# Designing a nanobody against a tail fiber assembly protein

The target is a tail fiber assembly protein from Enterobacterales: MKYFKDSNSAVYAYPLDGSQDNFIKEGLISITEKEAMEIVNPPPTHEELVVQAEAKKQVLIAEANDFINSKQWPGKAALGRLKVDEVTQYNLWLDYLDALEAIDTSTIPNIIWPVLPAA

The starting nanobody, numbered sequentially along its chain: EVQLQESGGGLVQAGGSLRLSCAASGSISSISIIGWYRQAPGKQREVVAVILVGDNTDYVDSVKGRFTISRDNAKNTVYLQMNSLKPEDTAVYYCNVRDLSRRRRSEWGKGTLVTVSS

Backbone model:
């Protein structure tokens, strides 16, 4: 396909073999396939990337809290009933949550996502 | 957030004893987990001993019967009494506190080096 755009950035595609060349609208600007694809499917804006990163951050926080609660560690901790290896795991998961909560999502694409704790 | 400083490390022969101290910048909340940790060369930092809410204590199996964690609230100090030391106990020792009401733990300090020679 060969690609064109109009003054409103609408994209037109015609066969490379020239079979439709007589039907090409007047006033179109020839563009590359790459340029055409960027118009039809533009990369996300910085603001859109920040929203996506914030959504990812909240999902990771929710999943970490679900895991922590499934182990009943918060209740065990409050009653002084954790074992030493449970203290180790609970602290790793709390450090992970702290690292997530400290992320400034406006620094995308330079965000360093914390690594999920090993079991 | 309390700040912690470790001391009392040194060189000791196998079978010897050391007492480590951890000075806190202020009082440690009663709803905290207080711990001693160690990191041997090339290994991950591991828990050694903890004081839990309600002053219950627990220890990793390799130190049970040899090490005792304790605290003196009047001095804002946590101790690790280490008896019957083995070369395998050689590590940098750290103290740390997790305040359960705030979820944040204290920052890791520089630690105190314990070297046990055979």

All structures here are computed, as is every judgment of whether a mutation strengthens, weakens or preserves binding; nothing is measured.

## The CDR loops and the target's helices

Trial 1 changes the binder's leucine 52 to phenylalanine, arginine 98 to lysine and arginine 104 to leucine. Leu52, in CDR2, rests against target Gly80 and Leu82. In CDR3, Arg98 hydrogen-bonds to target Asn91, lies against Leu94 and forms salt bridges with Asp95 and Asp98, while Arg104 only grazes Asp98. Under these mutations, predicted affinity moves sharply downward. No reliable complex emerges. Lysine keeps the charge but lacks arginine's broad hydrogen-bonding group, one possible cause among several.

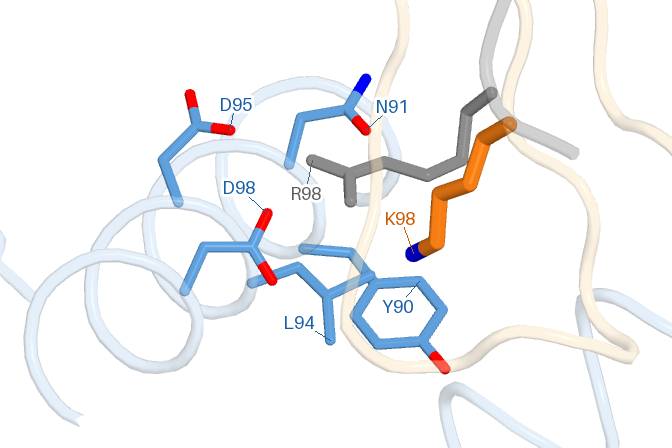
Arginine 98 to lysine near target Asn91, Leu94, Asp95 and Asp98, with the old side chain gray, the new one orange and target residues blue. Throughout, dashed lines are the polar contacts of just the one model drawn; the text goes by what most predictions agree on, which may be fewer bonds.

Trial 2 changes isoleucine 33 to leucine and aspartate 58 to leucine. Ile33, in CDR1, contacts target Val87; Asp58, in CDR2, sits against target Val84 and hydrogen-bonds to its backbone. The variant is predicted to perform far worse than the parent sequence, the best design so far. Its placement is uncertain, but a leucine side chain cannot make Asp58's hydrogen bond, which may contribute.

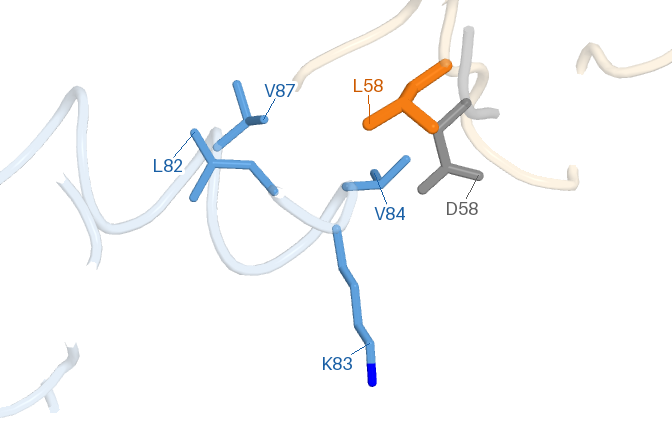
Aspartate 58 to leucine beside target Lys83, Val84 and Val87.

Trial 3 changes leucine 100 to methionine and arginine 105 to serine, both in CDR3. Leu100 touches target Ala77, and Arg105 forms a salt bridge with target Asp95. The expected effect on affinity is strongly detrimental. The model finds no convincing docking. Serine gives up the charge pairing and methionine is more flexible than leucine; either could matter.

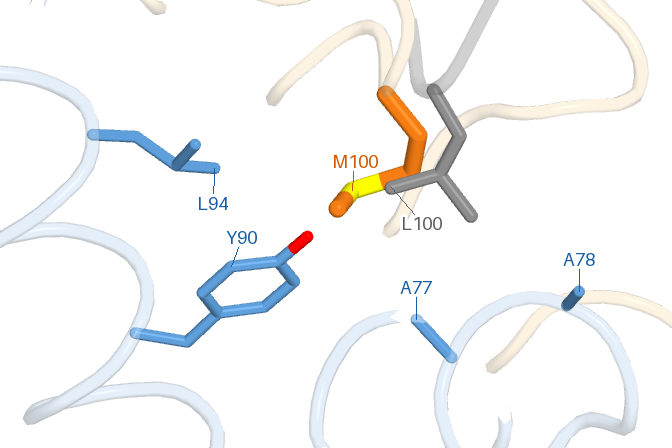
Leucine 100 to methionine near target Ala77, Tyr90 and Leu94.

Trial 4 changes valine 53 to aspartate and leucine 100 to isoleucine. Val53, in CDR2, skims the target from Ala77 to Gly80, and Leu100 meets Ala77. In the predictions, the variant looks like a worse binder than the parent sequence. Ile100 reaches target Tyr90 as well as Ala77, but binder Arg105 loses its packing against Asp95. Asp53 remains in glancing contact, and its charge may suit this nonpolar patch poorly.

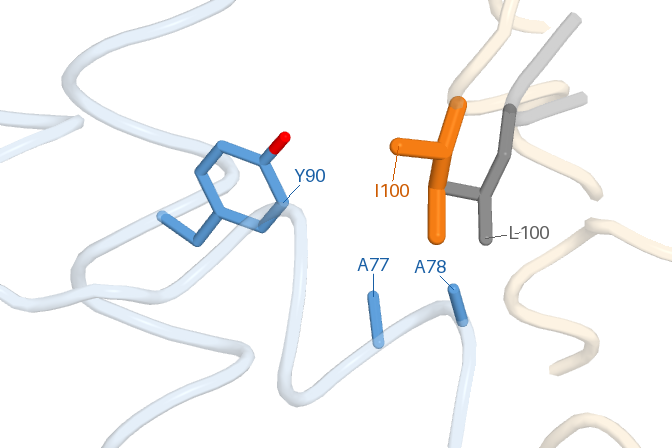
Leucine 100 to isoleucine beside target Ala77, Ala78 and Tyr90.

Trial 5 changes arginine 103 to asparagine, arginine 104 to tyrosine and arginine 105 to histidine. Arg103 pairs with target Glu101, Arg104 brushes Asp98 and Arg105 pairs with Asp95. With the parent sequence as the baseline, these mutations lower predicted affinity. Tyr104 settles against target Leu94 and binder Asn96 gains a hydrogen bond to Asn91, but both salt bridges disappear. Stripping so much positive charge from opposite an acidic helix probably outweighs the gains.

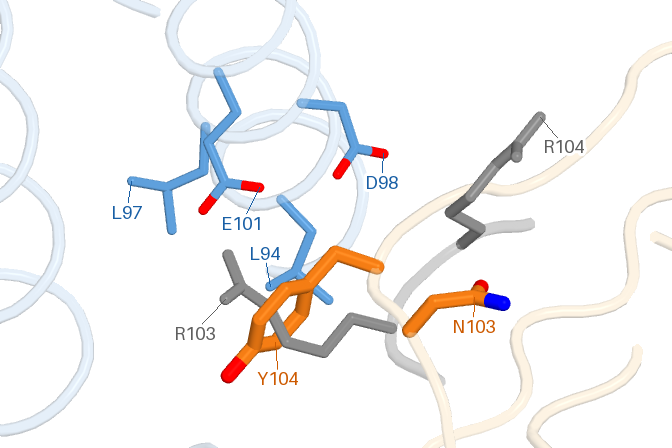
Arginine 103 to asparagine and arginine 104 to tyrosine near target Leu94, Asp98 and Glu101.

Trial 6 changes aspartate 58 to glutamate and leucine 100 to phenylalanine. Asp58 bonds to the backbone of target Val84, and Leu100 lies against target Ala77. Under this pair, computed affinity moves downward. Phe100 adds contact with target Tyr90, while Glu58 still touches Val84 but loses the hydrogen bond. Glutamate's extra carbon may carry the carboxylate past its partner.

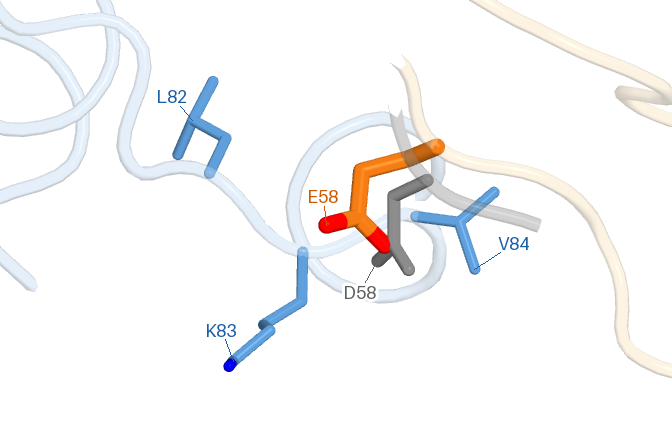
Aspartate 58 to glutamate beside target Leu82, Lys83 and Val84.

## CDR2 and the target loop around Gly80

Trial 7 changes leucine 52 to valine, asparagine 56 to serine and arginine 105 to glutamate. Leu52 covers target Gly80 and Leu82, Asn56 hydrogen-bonds to the Gly80 backbone, and Arg105 pairs with target Asp95. The variant is predicted to perform far worse than the parent sequence. No dependable pose results. The shorter CDR2 side chains may fall short of the target loop, and Glu105 would put like charges together.

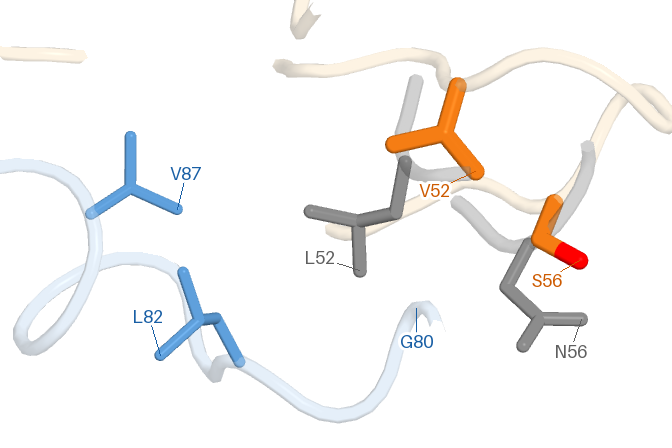
Leucine 52 to valine and asparagine 56 to serine near target Gly80, Leu82 and Val87, with the variant laid onto the parent's pose.

Trial 8 changes valine 53 to proline and tyrosine 59 to arginine, both in CDR2. Val53 skims target Ala77 through Gly80, and Tyr59 scarcely meets target Val84. The expected effect on affinity is beneficial, and both mutations enter the parent sequence. Pro53 nestles against Ala77 and Ala78, while Arg59 stays marginal. Binder Val60 now contacts Val84, and Arg103 adds packing on target Leu94 and a salt bridge to Asp98. Proline may steady CDR2 while fitting the small alanines, though the mutations' separate shares are unknown.

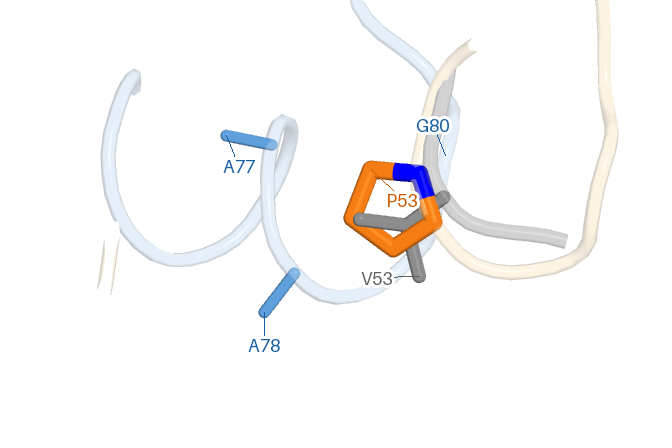
Valine 53 to proline beside target Ala77, Ala78 and Gly80.

## CDR3 and the acidic helix face

Trial 9 changes isoleucine 31 to asparagine in CDR1, with arginine 103 to proline and serine 106 to asparagine in CDR3. Ile31 and Ser106 have no stable target contact; Arg103 lies on target Leu94 and Leu97 and pairs with Asp98 and Glu101. The variant looks like a better binder in the predictions and becomes the parent sequence.

Asn31 and Pro103 make no lasting contact, but Asn106 hydrogen-bonds to target Asp95, whose salt bridge with binder Arg105 is lost. Binder Arg104 now lies on Leu94 and pairs with Asp98 and Glu101. Leu100 shifts from target Ala77 to Tyr90, and Arg98 trades its bond to the Asn91 backbone for packing on that residue. CDR3 appears to rearrange so that a neighboring arginine takes over Arg103's role.

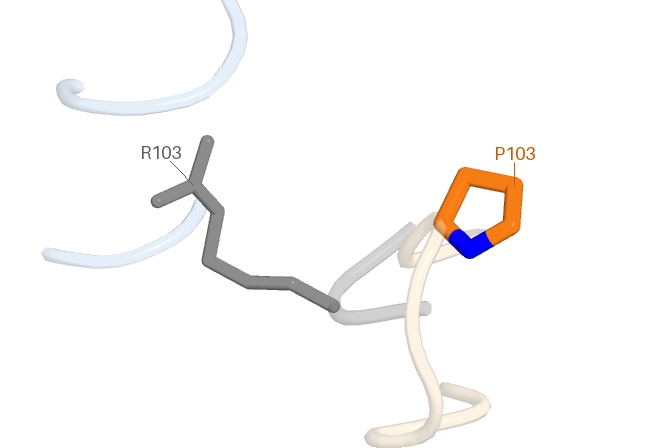
Arginine 103 to proline, with the old binder laid onto the new pose and no target residue close enough to draw.

Trial 10 reverts arginine 59 to tyrosine and asparagine 106 to serine. Arg59 grazes target Val84, and Asn106 bonds to target Asp95. Relative to the parent sequence, the reversions lower predicted affinity. Ser106 loses the hydrogen bond, binder Val60 leaves Val84, and Arg98 no longer packs against target Asn91. At least one of the reverted residues therefore seems useful, perhaps Asn106 through its longer reach.

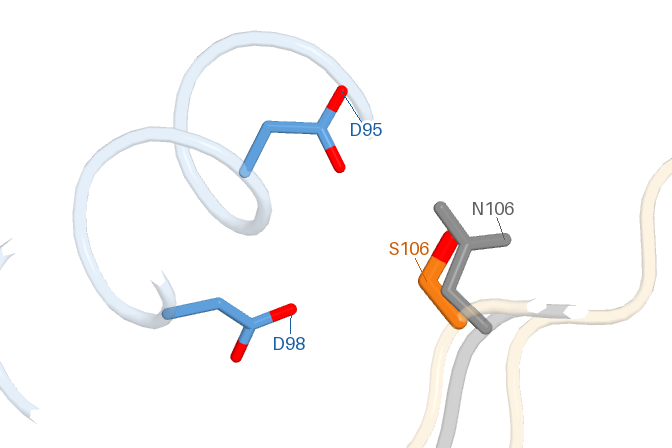
Asparagine 106 to serine near target Asp95 and Asp98.

## Around target Ala77, Val84 and Tyr90

Trial 11 changes proline 53 to serine and asparagine 56 to leucine. Pro53 rests on target Ala77, and Asn56 bonds to the backbone of target Gly80. Under these mutations, modelled affinity moves downward. Ser53 contacts Ala78 and bonds to its backbone, while Leu56 merely leans on Gly80. The new hydrogen bond apparently cannot make up for losing the old one along with proline's rigidity.

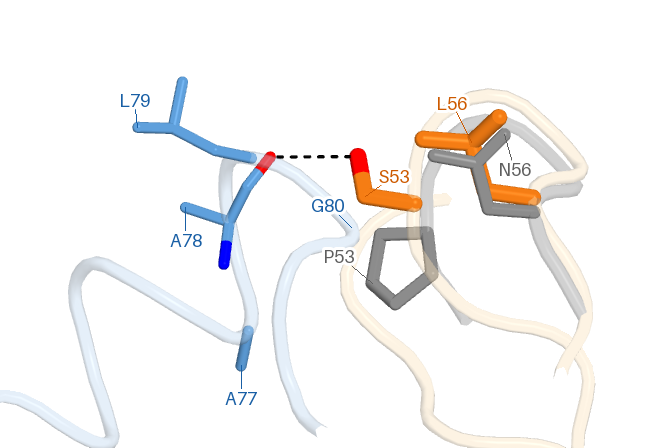
Proline 53 to serine and asparagine 56 to leucine beside target Ala77, Ala78 and Gly80.

Trial 12 changes leucine 52 to phenylalanine and leucine 100 to asparagine. Leu52 contacts target Gly80 and Leu82, and Leu100 contacts target Tyr90. The variant is predicted to perform far worse than the parent sequence. As with Phe52 in trial 1, the binder cannot be placed reliably. The ring may crowd the target loop, although Asn100 also removes a nonpolar partner for Tyr90.

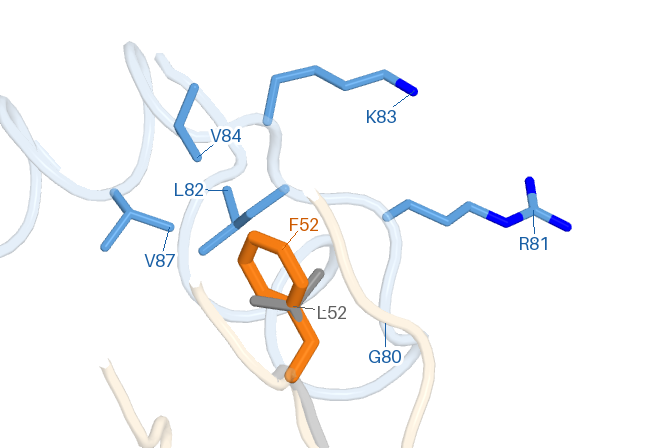
Leucine 52 to phenylalanine near target Gly80, Leu82 and Val87, with the variant laid onto the parent's pose.

Trial 13 changes proline 53 to isoleucine, asparagine 56 to tyrosine and arginine 59 to tyrosine. These residues respectively touch target Ala77, bond to Gly80 and brush Val84. The expected effect on affinity is detrimental. Ile53 covers Ala77 and Ala78, and binder Asn96 and Arg98 gain hydrogen bonds to target Asn91, but Tyr56 touches Gly80 without bonding. Binder Asp58 loses contact with target Lys83, and Val60 again leaves Val84, hinting that Arg59 helps position its neighbors.

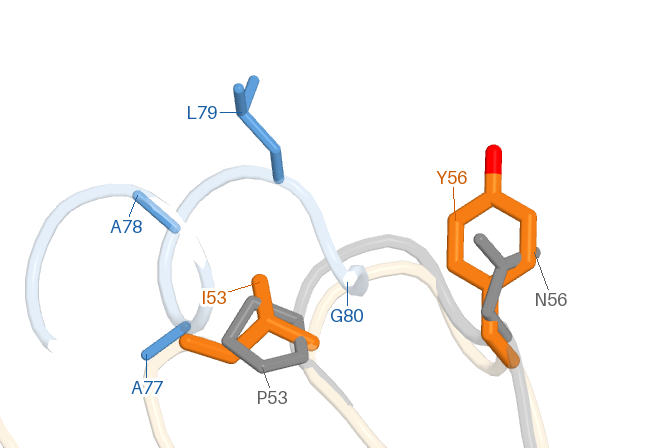
Proline 53 to isoleucine and asparagine 56 to tyrosine beside target Ala77, Ala78 and Gly80.

Trial 14 changes serine 30 to asparagine, leucine 52 to isoleucine and aspartate 58 to glutamate. Ser30, in CDR1, has no regular partner. Leu52 meets target Gly80 and Leu82, while Asp58 lies against Lys83 and Val84 and bonds to the latter's backbone. The variant looks like a worse binder than the parent sequence in the predictions. Asn30 stays unengaged and Ile52 keeps leucine's partners, but Glu58 retains only packing on Val84. As in trial 6, the missing hydrogen bond is a likely cost.

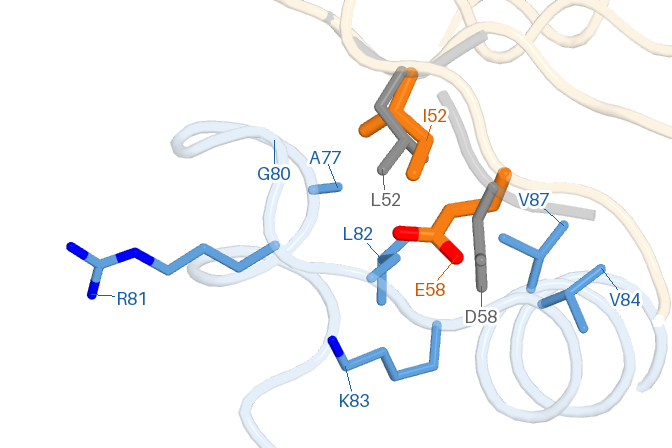
Leucine 52 to isoleucine and aspartate 58 to glutamate near target Gly80, Leu82, Lys83 and Val84.

Trial 15 changes isoleucine 33 to valine, asparagine 56 to serine and arginine 104 to glutamine. Ile33 now rests on target Tyr90, Asn56 bonds to Gly80, and Arg104 spans Leu94, Asp98 and Glu101. Against the parent baseline, these mutations greatly lower predicted affinity. The binder docks differently: Val33 meets target Asn91, Ser56 grazes Val84 and Gln104 has no stable contact. Losing polar anchors in both CDR2 and CDR3 may explain the shift.

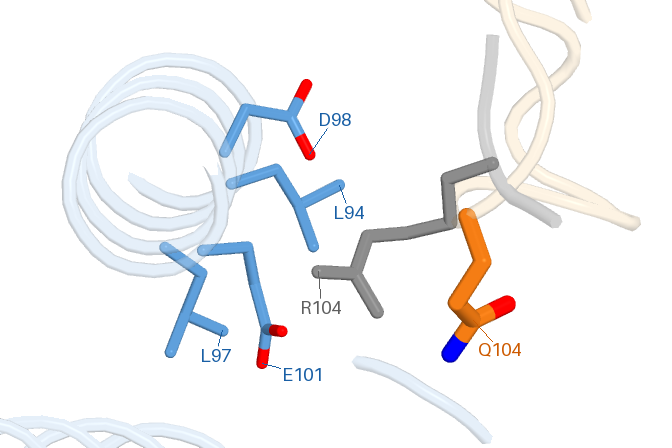
Arginine 104 to glutamine near target Leu94, Asp98 and Glu101.

Trial 16 changes isoleucine 33 to glycine, proline 53 to leucine and asparagine 106 to isoleucine. The old residues respectively contact target Tyr90, touch Ala77 and bond to Asp95. Under these mutations, computed affinity falls steeply. No trustworthy complex forms in the model. Glycine removes a packing side chain, leucine may loosen CDR2, and isoleucine cannot supply the hydrogen bond, so the causes cannot be separated.

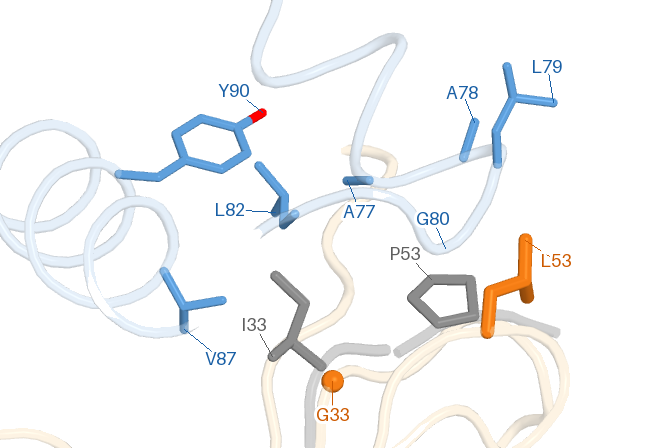
Proline 53 to leucine and isoleucine 33 to glycine near target Ala77, Val87 and Tyr90.

Trial 17 changes leucine 52 to isoleucine and leucine 100 to glutamine. Leu52 sits on target Gly80 and Leu82, and Leu100 on target Tyr90. The variant is predicted to perform far worse than the parent sequence. Yet Ile52 adds contact with target Ala77, Gln100 touches and hydrogen-bonds to Tyr90, and binder Arg98 swaps packing on Asn91 for a backbone bond. These contacts do not explain the drop. Ile52 accompanied a smaller loss in trial 14, which casts some suspicion on a polar residue at 100.

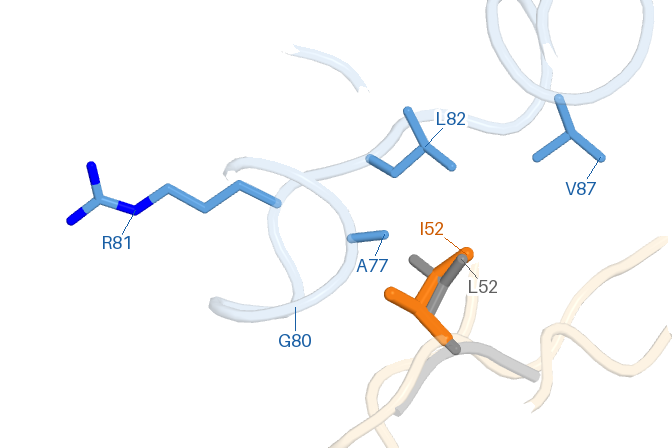
Leucine 52 to isoleucine beside target Ala77, Gly80 and Leu82.

## The interface as a whole

The best design comes from trial 9 and carries Asn31, Pro53, Arg59, Pro103 and Asn106. It is predicted to bind better than the starting nanobody, with moderate confidence in its interface.

Its sequence is: EVQLQESGGGLVQAGGSLRLSCAASGSISSNSIIGWYRQAPGKQREVVAVILPGDNTDRVDSVKGRFTISRDNAKNTVYLQMNSLKPEDTAVYYCNVRDLSRPRRNEWGKGTLVTVSS

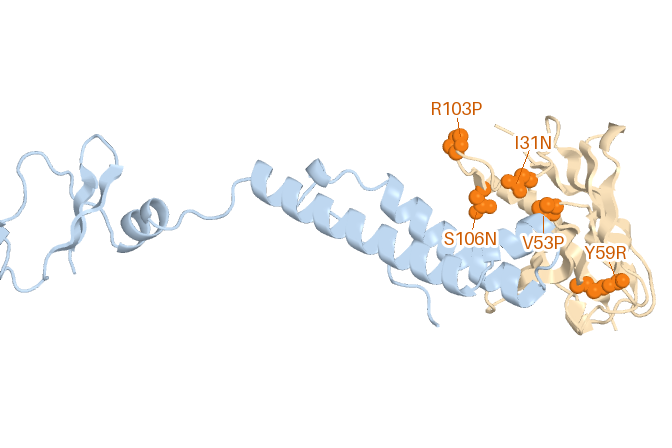
The final complex, with the target pale blue, the binder pale orange and side chains that differ from the start as orange spheres.

Every trial combines mutations, so preferences at single positions remain inferences. Along the target's acidic helix, the predictions favor arginines at binder positions 98 and 104, whose long chains lie on target Leu94 while their charges reach Asp95, Asp98 and Glu101. Binder Asn106 adds a hydrogen bond to Asp95, and framework Tyr37 joins Arg98 in bonding to target Asn91.

On the nonpolar surfaces, the predictions favor aliphatic side chains: binder Ile33 and Leu100 against target Tyr90, Leu52 against Gly80 and Leu82, Pro53 against Ala77, and Val47, Val50 and Val60 around Val84, with Arg59 possibly helping indirectly. The exposed backbone of target Gly80 and Val84 appears to need polar partners of the right length, supplied by binder Asn56 and Asp58.

The predictions argue against an aromatic ring at binder position 52, a polar residue at 100, replacements at 56 or 58 that forfeit the backbone bonds, and loss of positive charge in CDR3 unless another arginine can take over.